Biochemist: The target is a MerR family transcriptional regulator from Actinomycetes, possibly just one domain of it, and the binder is a 76-residue minibinder.

Target: MRIGELAARAGVSVRALRYYEECGLLRPDRTPAGQREYPDSALDRVLFIRQLFAAGLASRTIVSILPCVDSGSLRADQLALLTVELGNIENQIAALSRTRERLVALIDSAAVSAG

Starting design: SSSSESEARRGWLIFAQLILIAIAVLRVREAIEAGDDERAERLERALQRKIRKLRRFRGGELGDLSQEEKARFLFS

In silico complex, binder last:
């Protein structure tokens, strides 16, 4: 697809796509006429890059992440390990949330008692 | 068109979402440690939405959507 179609489908500006190319995050092919051309997989990549920037990552960091994802050939065992790590992360979030709630309650109780 | 290409795209989308979820967890931890309760709650809600979307995608609940619509759902 051409850059204008990719921009429209991804909900970004053409300027954003040129910026991604400049940063080394997106590499178009060239037609015989020298125009930028993108595979269908470029849509998913642009949507992912947007989310990485929205998470506050610098472009340099994103450049290092994309090869890990693009290998797409992460072994099935590596994907299984990441799935287990997700479960562990969810448990850690729940535990931290409970700790915060307990601390807030203690602080509120101490403030009342200090009167 | 090819089923192996569709499986590769599915795997790529799942792994991309797991990376975003891991980053989101780190941002929630940072907000909690900073005592920024409003930011922490907002980030936790967004994280839980992303986890639910990934579960629905992996569970086949989006079967009628196109590949593009599935990607938009995951990245929305």

What is the site like?

Structural biologist: Largely helical, with hydrophobic residues such as Phe48, Val69 and Leu86 alongside charged ones such as Arg9, Asp44 and Glu90. Every structure and outcome here comes from computation, with nothing measured in an assay.

Biochemist: Does changing the binder by Ala16Val/Ala22Gly/Phe75Val improve binding?

Structural biologist: No, predicted binding is far worse. Originally, Ala16 sits against target Phe48, Ala22 grazes target Ile89, and Phe75 rests on target Leu47 and Phe48. Valine might crowd position 16 or underfill position 75, but this candidate cannot be placed reliably, so the cause stays open.

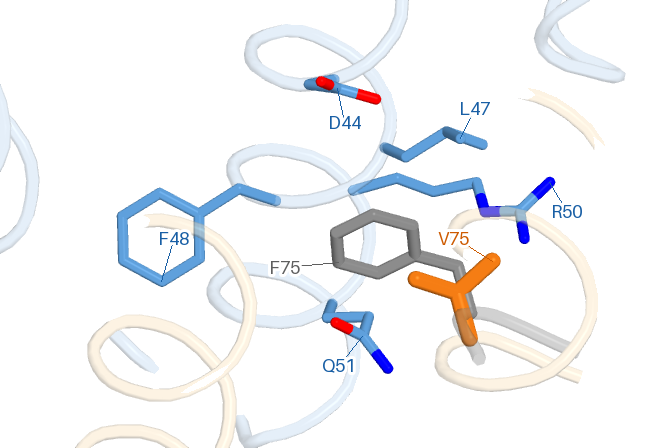
Phe75Val near target Leu47, Phe48 and Gln51, with the old side chain gray, the new one orange and target residues blue. Dashes in these pictures mark polar contacts in a single prediction; a bond that most other predictions lack is treated as absent in the text.

Biochemist: Does Asp37Gly weaken the interaction?

Structural biologist: No, the modelled interaction is essentially unaffected. Neither residue at this second-helix position makes lasting contact with the target, and the change is dropped.

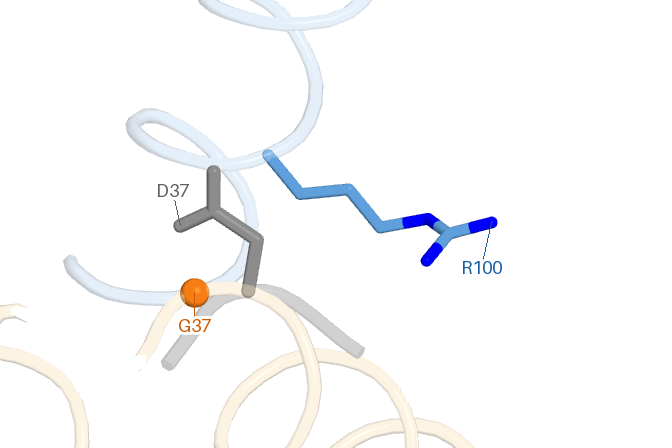
Asp37Gly, shown with target Arg100.

Biochemist: Give me a call on Val25Met: keep, cut, or indifferent?

Structural biologist: Indifferent; predicted binding is flat. From the first helix, valine touches target Ile89, while the longer methionine also reaches Gln92 and Ile93. The extra contact brings no evident benefit, so valine stays.

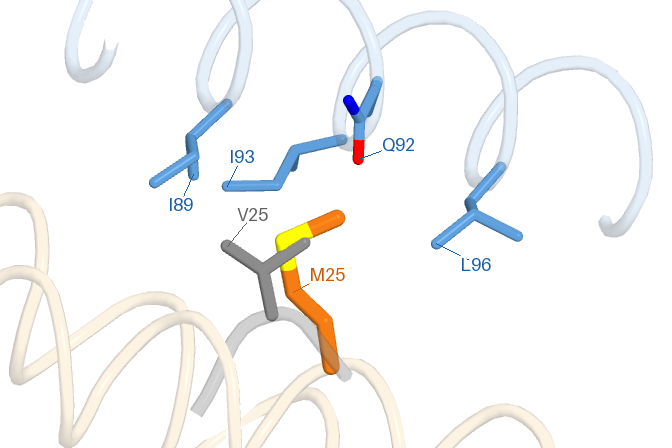
Val25Met beside target Ile89, Gln92 and Ile93.

Biochemist: Does Leu18Phe/Glu44Leu/Phe75Ile improve complementarity at the interface?

Structural biologist: No, computed binding worsens sharply, and no dependable arrangement emerges. Leu18 normally meets target Leu86, while Glu44 hydrogen-bonds to target Ser97 and pairs with Arg100. Leucine's side chain can make neither polar link, and position 75 again loses its ring, but any of these changes could be responsible.

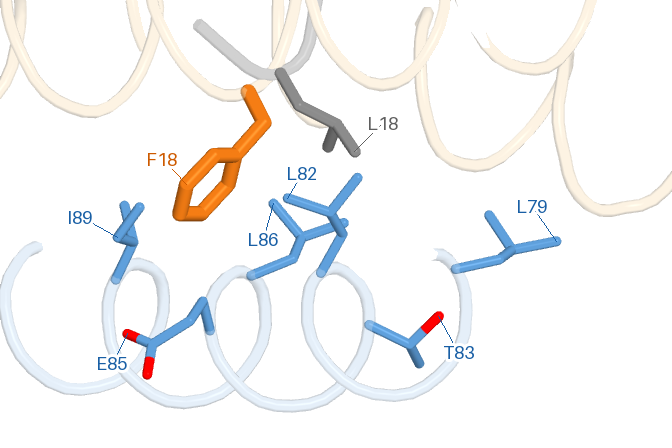
Leu18Phe among target Leu82, Leu86 and Ile89.

Biochemist: Is Phe15Asn/Ala22Val/Ile32Arg harmful or helpful?

Structural biologist: Helpful, by prediction, and this becomes the working design. All lie in the first helix. Asn15 keeps phenylalanine's contacts with target Val69 and Leu74 but loses Leu82. Position 22 now brushes target Leu86 instead of Ile89, and Arg32 gives up a marginal touch on target Leu96. These contacts don't explain the gain, and no single change can take credit.

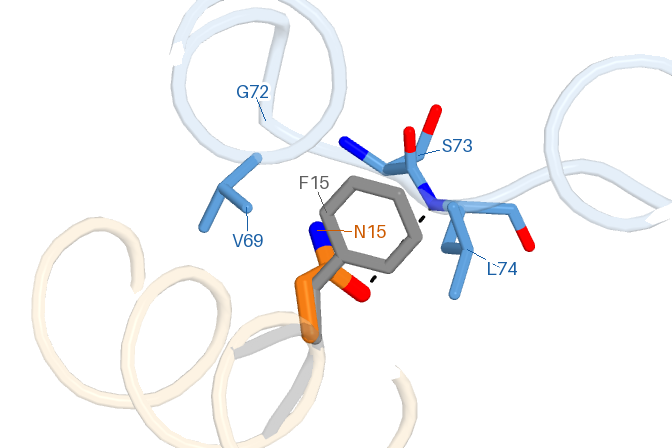
Phe15Asn beside target Val69, Gly72 and Leu74.

Biochemist: Does Arg9Lys/Glu68Tyr/Arg72Glu improve binding?

Structural biologist: No, it makes predicted binding much worse. Binder Lys9 preserves the salt bridge to target Asp44. On the third helix, though, Tyr68 keeps contact with target Leu43 but loses the salt bridge to the target's own Arg9, and Glu72 loses the hydrogen bond to that arginine's backbone. Releasing this polar anchor is a plausible cause.

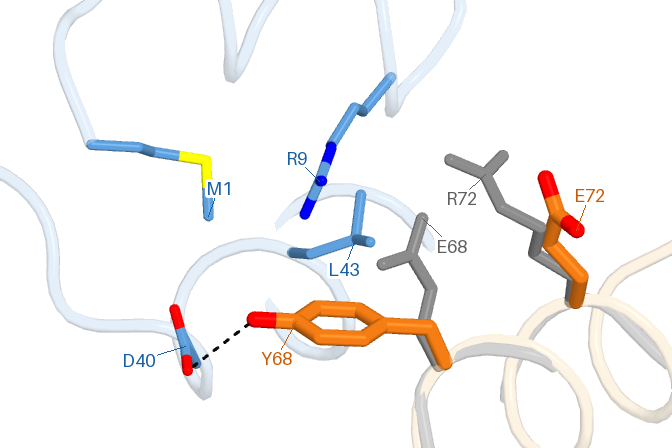
Glu68Tyr/Arg72Glu with target Arg9, Asp40 and Leu43.

Biochemist: Does Ile19Phe weaken the interaction?

Structural biologist: No, it is expected to stay about the same. Isoleucine lies against target Phe48, and phenylalanine adds Ile65 and Val69. This hydrophobic patch seems to accept a ring without rewarding it, so Ile19 remains.

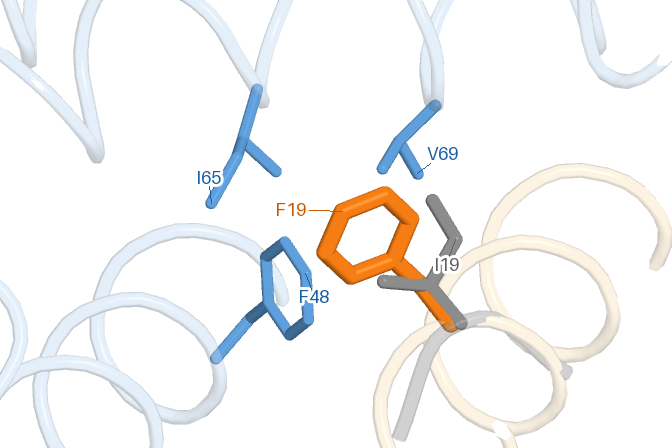
Ile19Phe with target Phe48, Ile65 and Val69.

Biochemist: Your call on Arg72Leu: keep, cut, or indifferent?

Structural biologist: Indifferent; computed binding is flat, and arginine stays. Leucine trades the hydrogen bond to target Arg9's backbone for contact with target Leu47. That bond therefore looks replaceable, which hints that the earlier loss owes more to the accompanying changes or to a negative charge at position 72.

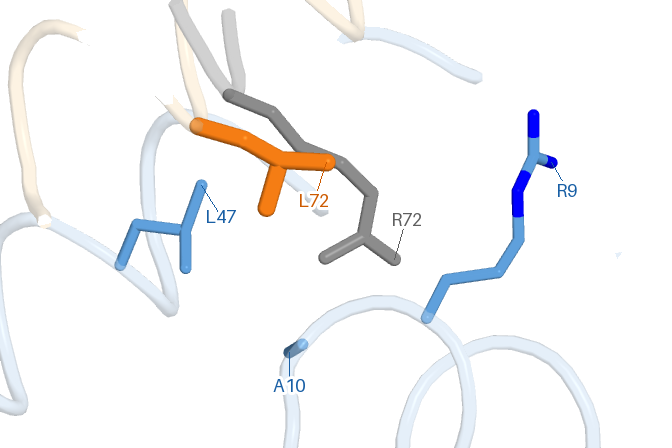
Arg72Leu near target Arg9, Ala10 and Leu47.

Biochemist: Does Leu20Ile/Leu26His/Ala71His improve complementarity?

Structural biologist: No, predicted binding falls steeply, leaving no trustworthy placement. In the working design, Leu20 nestles against target Phe48, Gln51 and Leu52, Leu26 has no stable partner, and Ala71 skims target Asp44 and Leu47. Branching nearer the backbone at position 20, or a bulky histidine at 71, might spoil that fit.

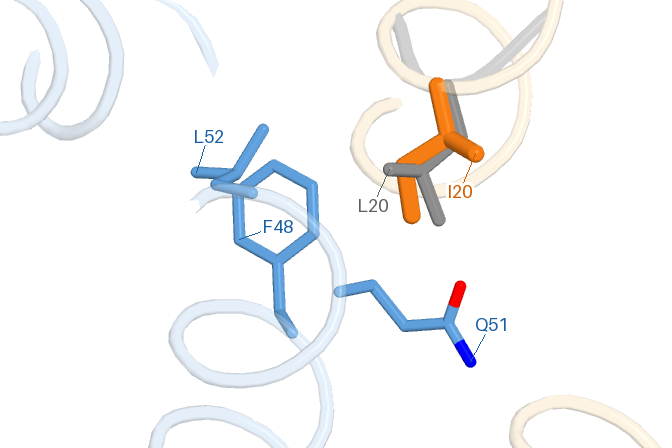
Leu20Ile with target Phe48, Gln51 and Leu52.

Biochemist: Is Leu20Val/Val22Met/Phe75Arg harmful or helpful?

Structural biologist: Very harmful, according to the prediction, with no convincing complex to inspect. Val22 only grazes target Leu86, but Leu20 and Phe75 both cover target Phe48. Shortening one and charging the other probably undermines that hydrophobic packing, though neither change is tested alone.

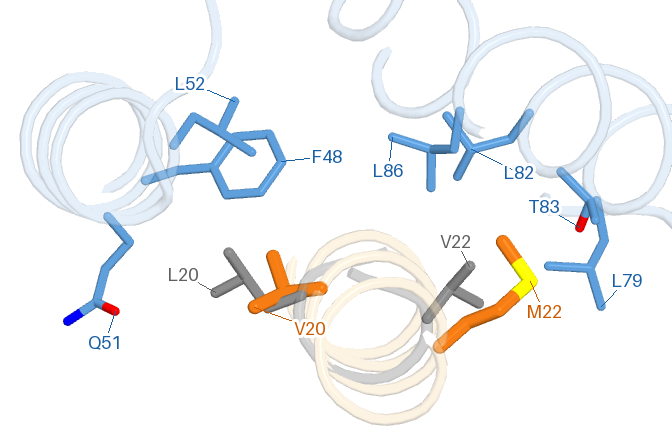
Leu20Val/Val22Met with target Phe48, Gln51, Leu52 and Leu86.

Biochemist: Does Glu30Met improve binding?

Structural biologist: Yes, predicted binding improves, and Met30 joins the working design. Glutamate at this first-helix position has no consistent contact, whereas methionine lies across target Thr83, Leu86, Gly87 and Glu90. A flexible, uncharged chain plausibly fills the space over the glycine without repelling Glu90. The binder also shifts: Ile19 gains target Cys68, while Leu20 loses target Leu52 and Arg27 loses its hydrogen bond to target Ala55.

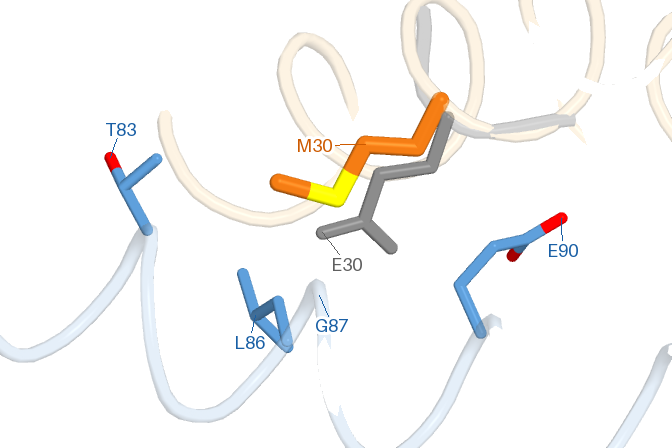
Glu30Met with target Thr83, Leu86, Gly87 and Glu90.

Biochemist: Does Leu18Lys/Leu26Ile/Arg72Leu weaken the interaction?

Structural biologist: Yes, the modelled interaction weakens. Position 18 has no steady partner either way, and position 26 keeps touching target Leu86. Leu72 loses the hydrogen bond to target Arg9, this time without a replacement contact. Binder Glu68 also lets go of target Arg9 and Leu43, and Phe75 of target Leu47, suggesting a loosened third helix.

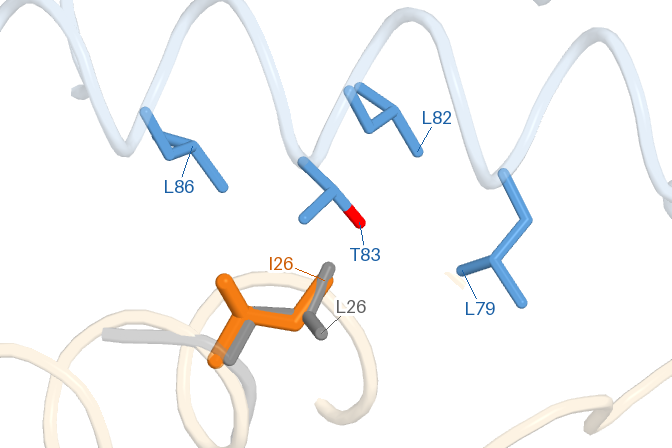
Leu26Ile near target Leu79, Leu82, Thr83 and Leu86.

Biochemist: Keep, cut, or indifferent on Leu26Ile/Arg27Gly/Ala34Glu?

Structural biologist: Cut; expected binding worsens. Positions 26 and 27 both lose target Leu86, as does Met30, while position 34 has no settled contact before or after. Glycine removes a long side chain and tends to destabilize helices, which could explain why this stretch disengages.

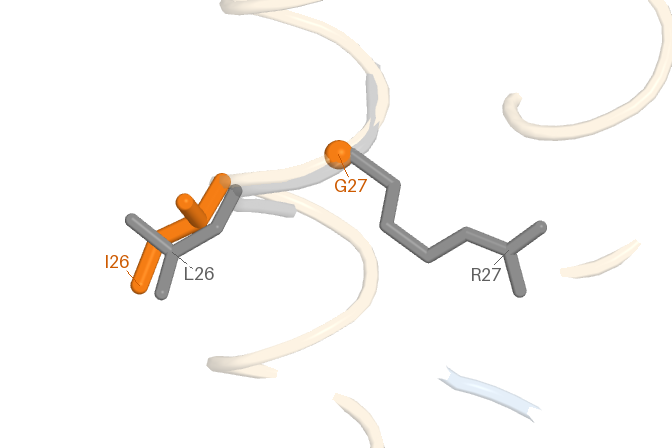
Leu26Ile/Arg27Gly on the binder, with no target residue near enough to draw.

Biochemist: Does Gly11Gln/Ala24Gly/Leu26Ile improve complementarity?

Structural biologist: Yes, computed binding improves, and all these changes enter the working design. Ile26 adds target Thr83 to leucine's contact with Leu86; positions 11 and 24 stay without steady partners. Elsewhere, binder Arg9 gains a hydrogen bond to target Asp40's backbone, while Trp12 loses one to target Asp70. Glutamine may stabilize the helix, although the new glycine could do the opposite. Leu26Ile also appears in two poorer candidates, so it cannot simply be credited.

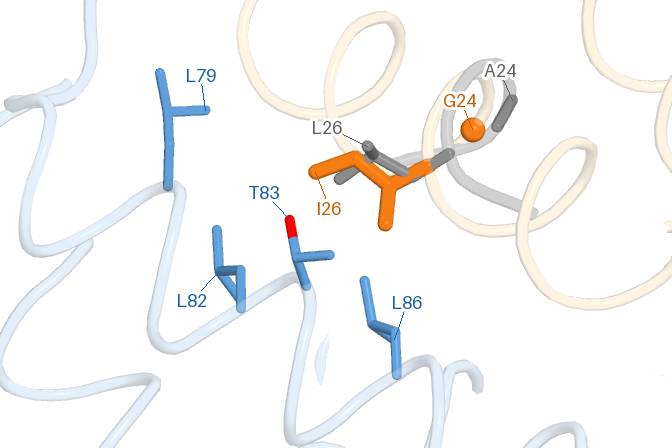
Leu26Ile/Ala24Gly with target Leu79, Leu82, Thr83 and Leu86.

Biochemist: Is Arg9Lys/Leu13Pro/Ala31Leu harmful or helpful?

Structural biologist: Severely harmful, the prediction suggests. Binder Lys9 loses arginine's links to target Asp40 and Asp44, Pro13 scarcely reaches the Asp44 that leucine rests on, and Leu31 loses alanine's contact with target Glu90. Lysine holds the salt bridge in an earlier candidate, so distortion of the helix by proline is a reasonable suspicion.

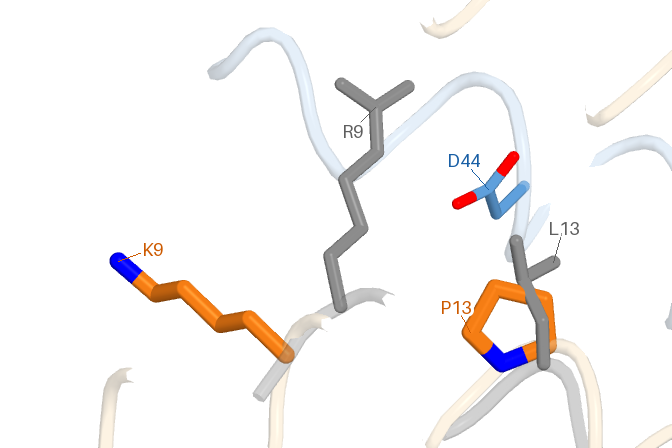
Arg9Lys/Leu13Pro beside target Asp44.

Biochemist: Does Gln17Met/Met30Glu/Leu65Met improve binding?

Structural biologist: No, predicted binding is far worse. Position 17 and loop position 65 have no persistent target contact in either form, while Glu30 forfeits methionine's contacts with target Thr83, Leu86, Gly87 and Glu90. Since Glu30Met helps on its own, its reversal is the likeliest cause.

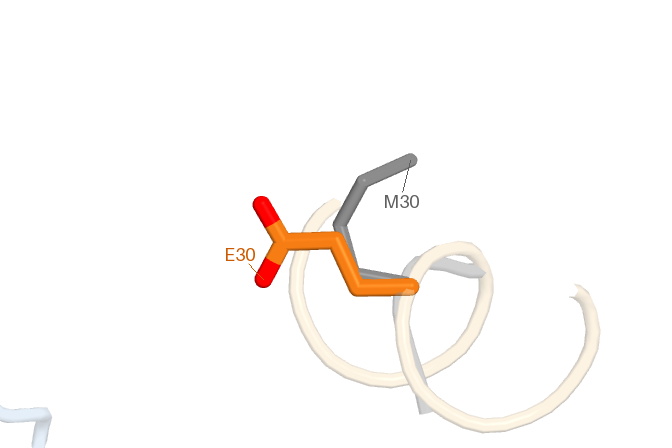
Met30Glu on the binder, with no target residue close enough to show.

Biochemist: Which design comes out best overall?

Structural biologist: The one carrying Gly11Gln/Phe15Asn/Ala22Val/Ala24Gly/Leu26Ile/Glu30Met/Ile32Arg. It is predicted to bind far better than the start, and its interface is modelled with confidence.

Final design: SSSSESEARRQWLINAQLILIVIGVIRVRMAREAGDDERAERLERALQRKIRKLRRFRGGELGDLSQEEKARFLFS

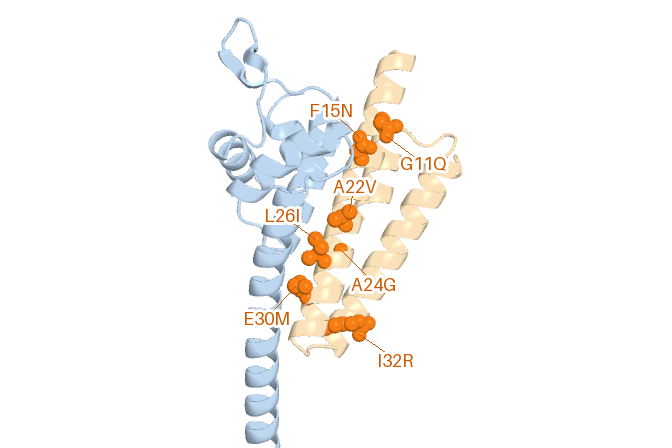
The whole final complex, with the target pale blue, the binder pale orange and side chains that differ from the start as orange spheres.

Biochemist: So what does this target want from a binder?

Structural biologist: The predictions favor hydrophobic cover for target Phe48, supplied by binder Trp12, a small Ala16, Ile19, Leu20 and an aromatic Phe75. They also favor nonpolar side chains at binder positions 26 and 30, against target Thr83 and Leu86, with Arg27 alongside. Methionine over glutamate at position 30 is the best-supported single choice.

Polar links accompany these patches. Binder Arg9 pairs with target Asp44, binder Arg39 with target Glu90, and binder Glu68 with target Arg9, while Asn15's amide hydrogen-bonds to the backbone of target Val69 and Asp70.

Extra bulk at binder positions 19 and 25 brings no predicted gain. Although the evidence comes from combined changes, the predictions argue against replacing Leu20 or Phe75, breaking Glu68's salt bridge, or putting proline at position 13 or glycine at 27, where the first helix meets the target.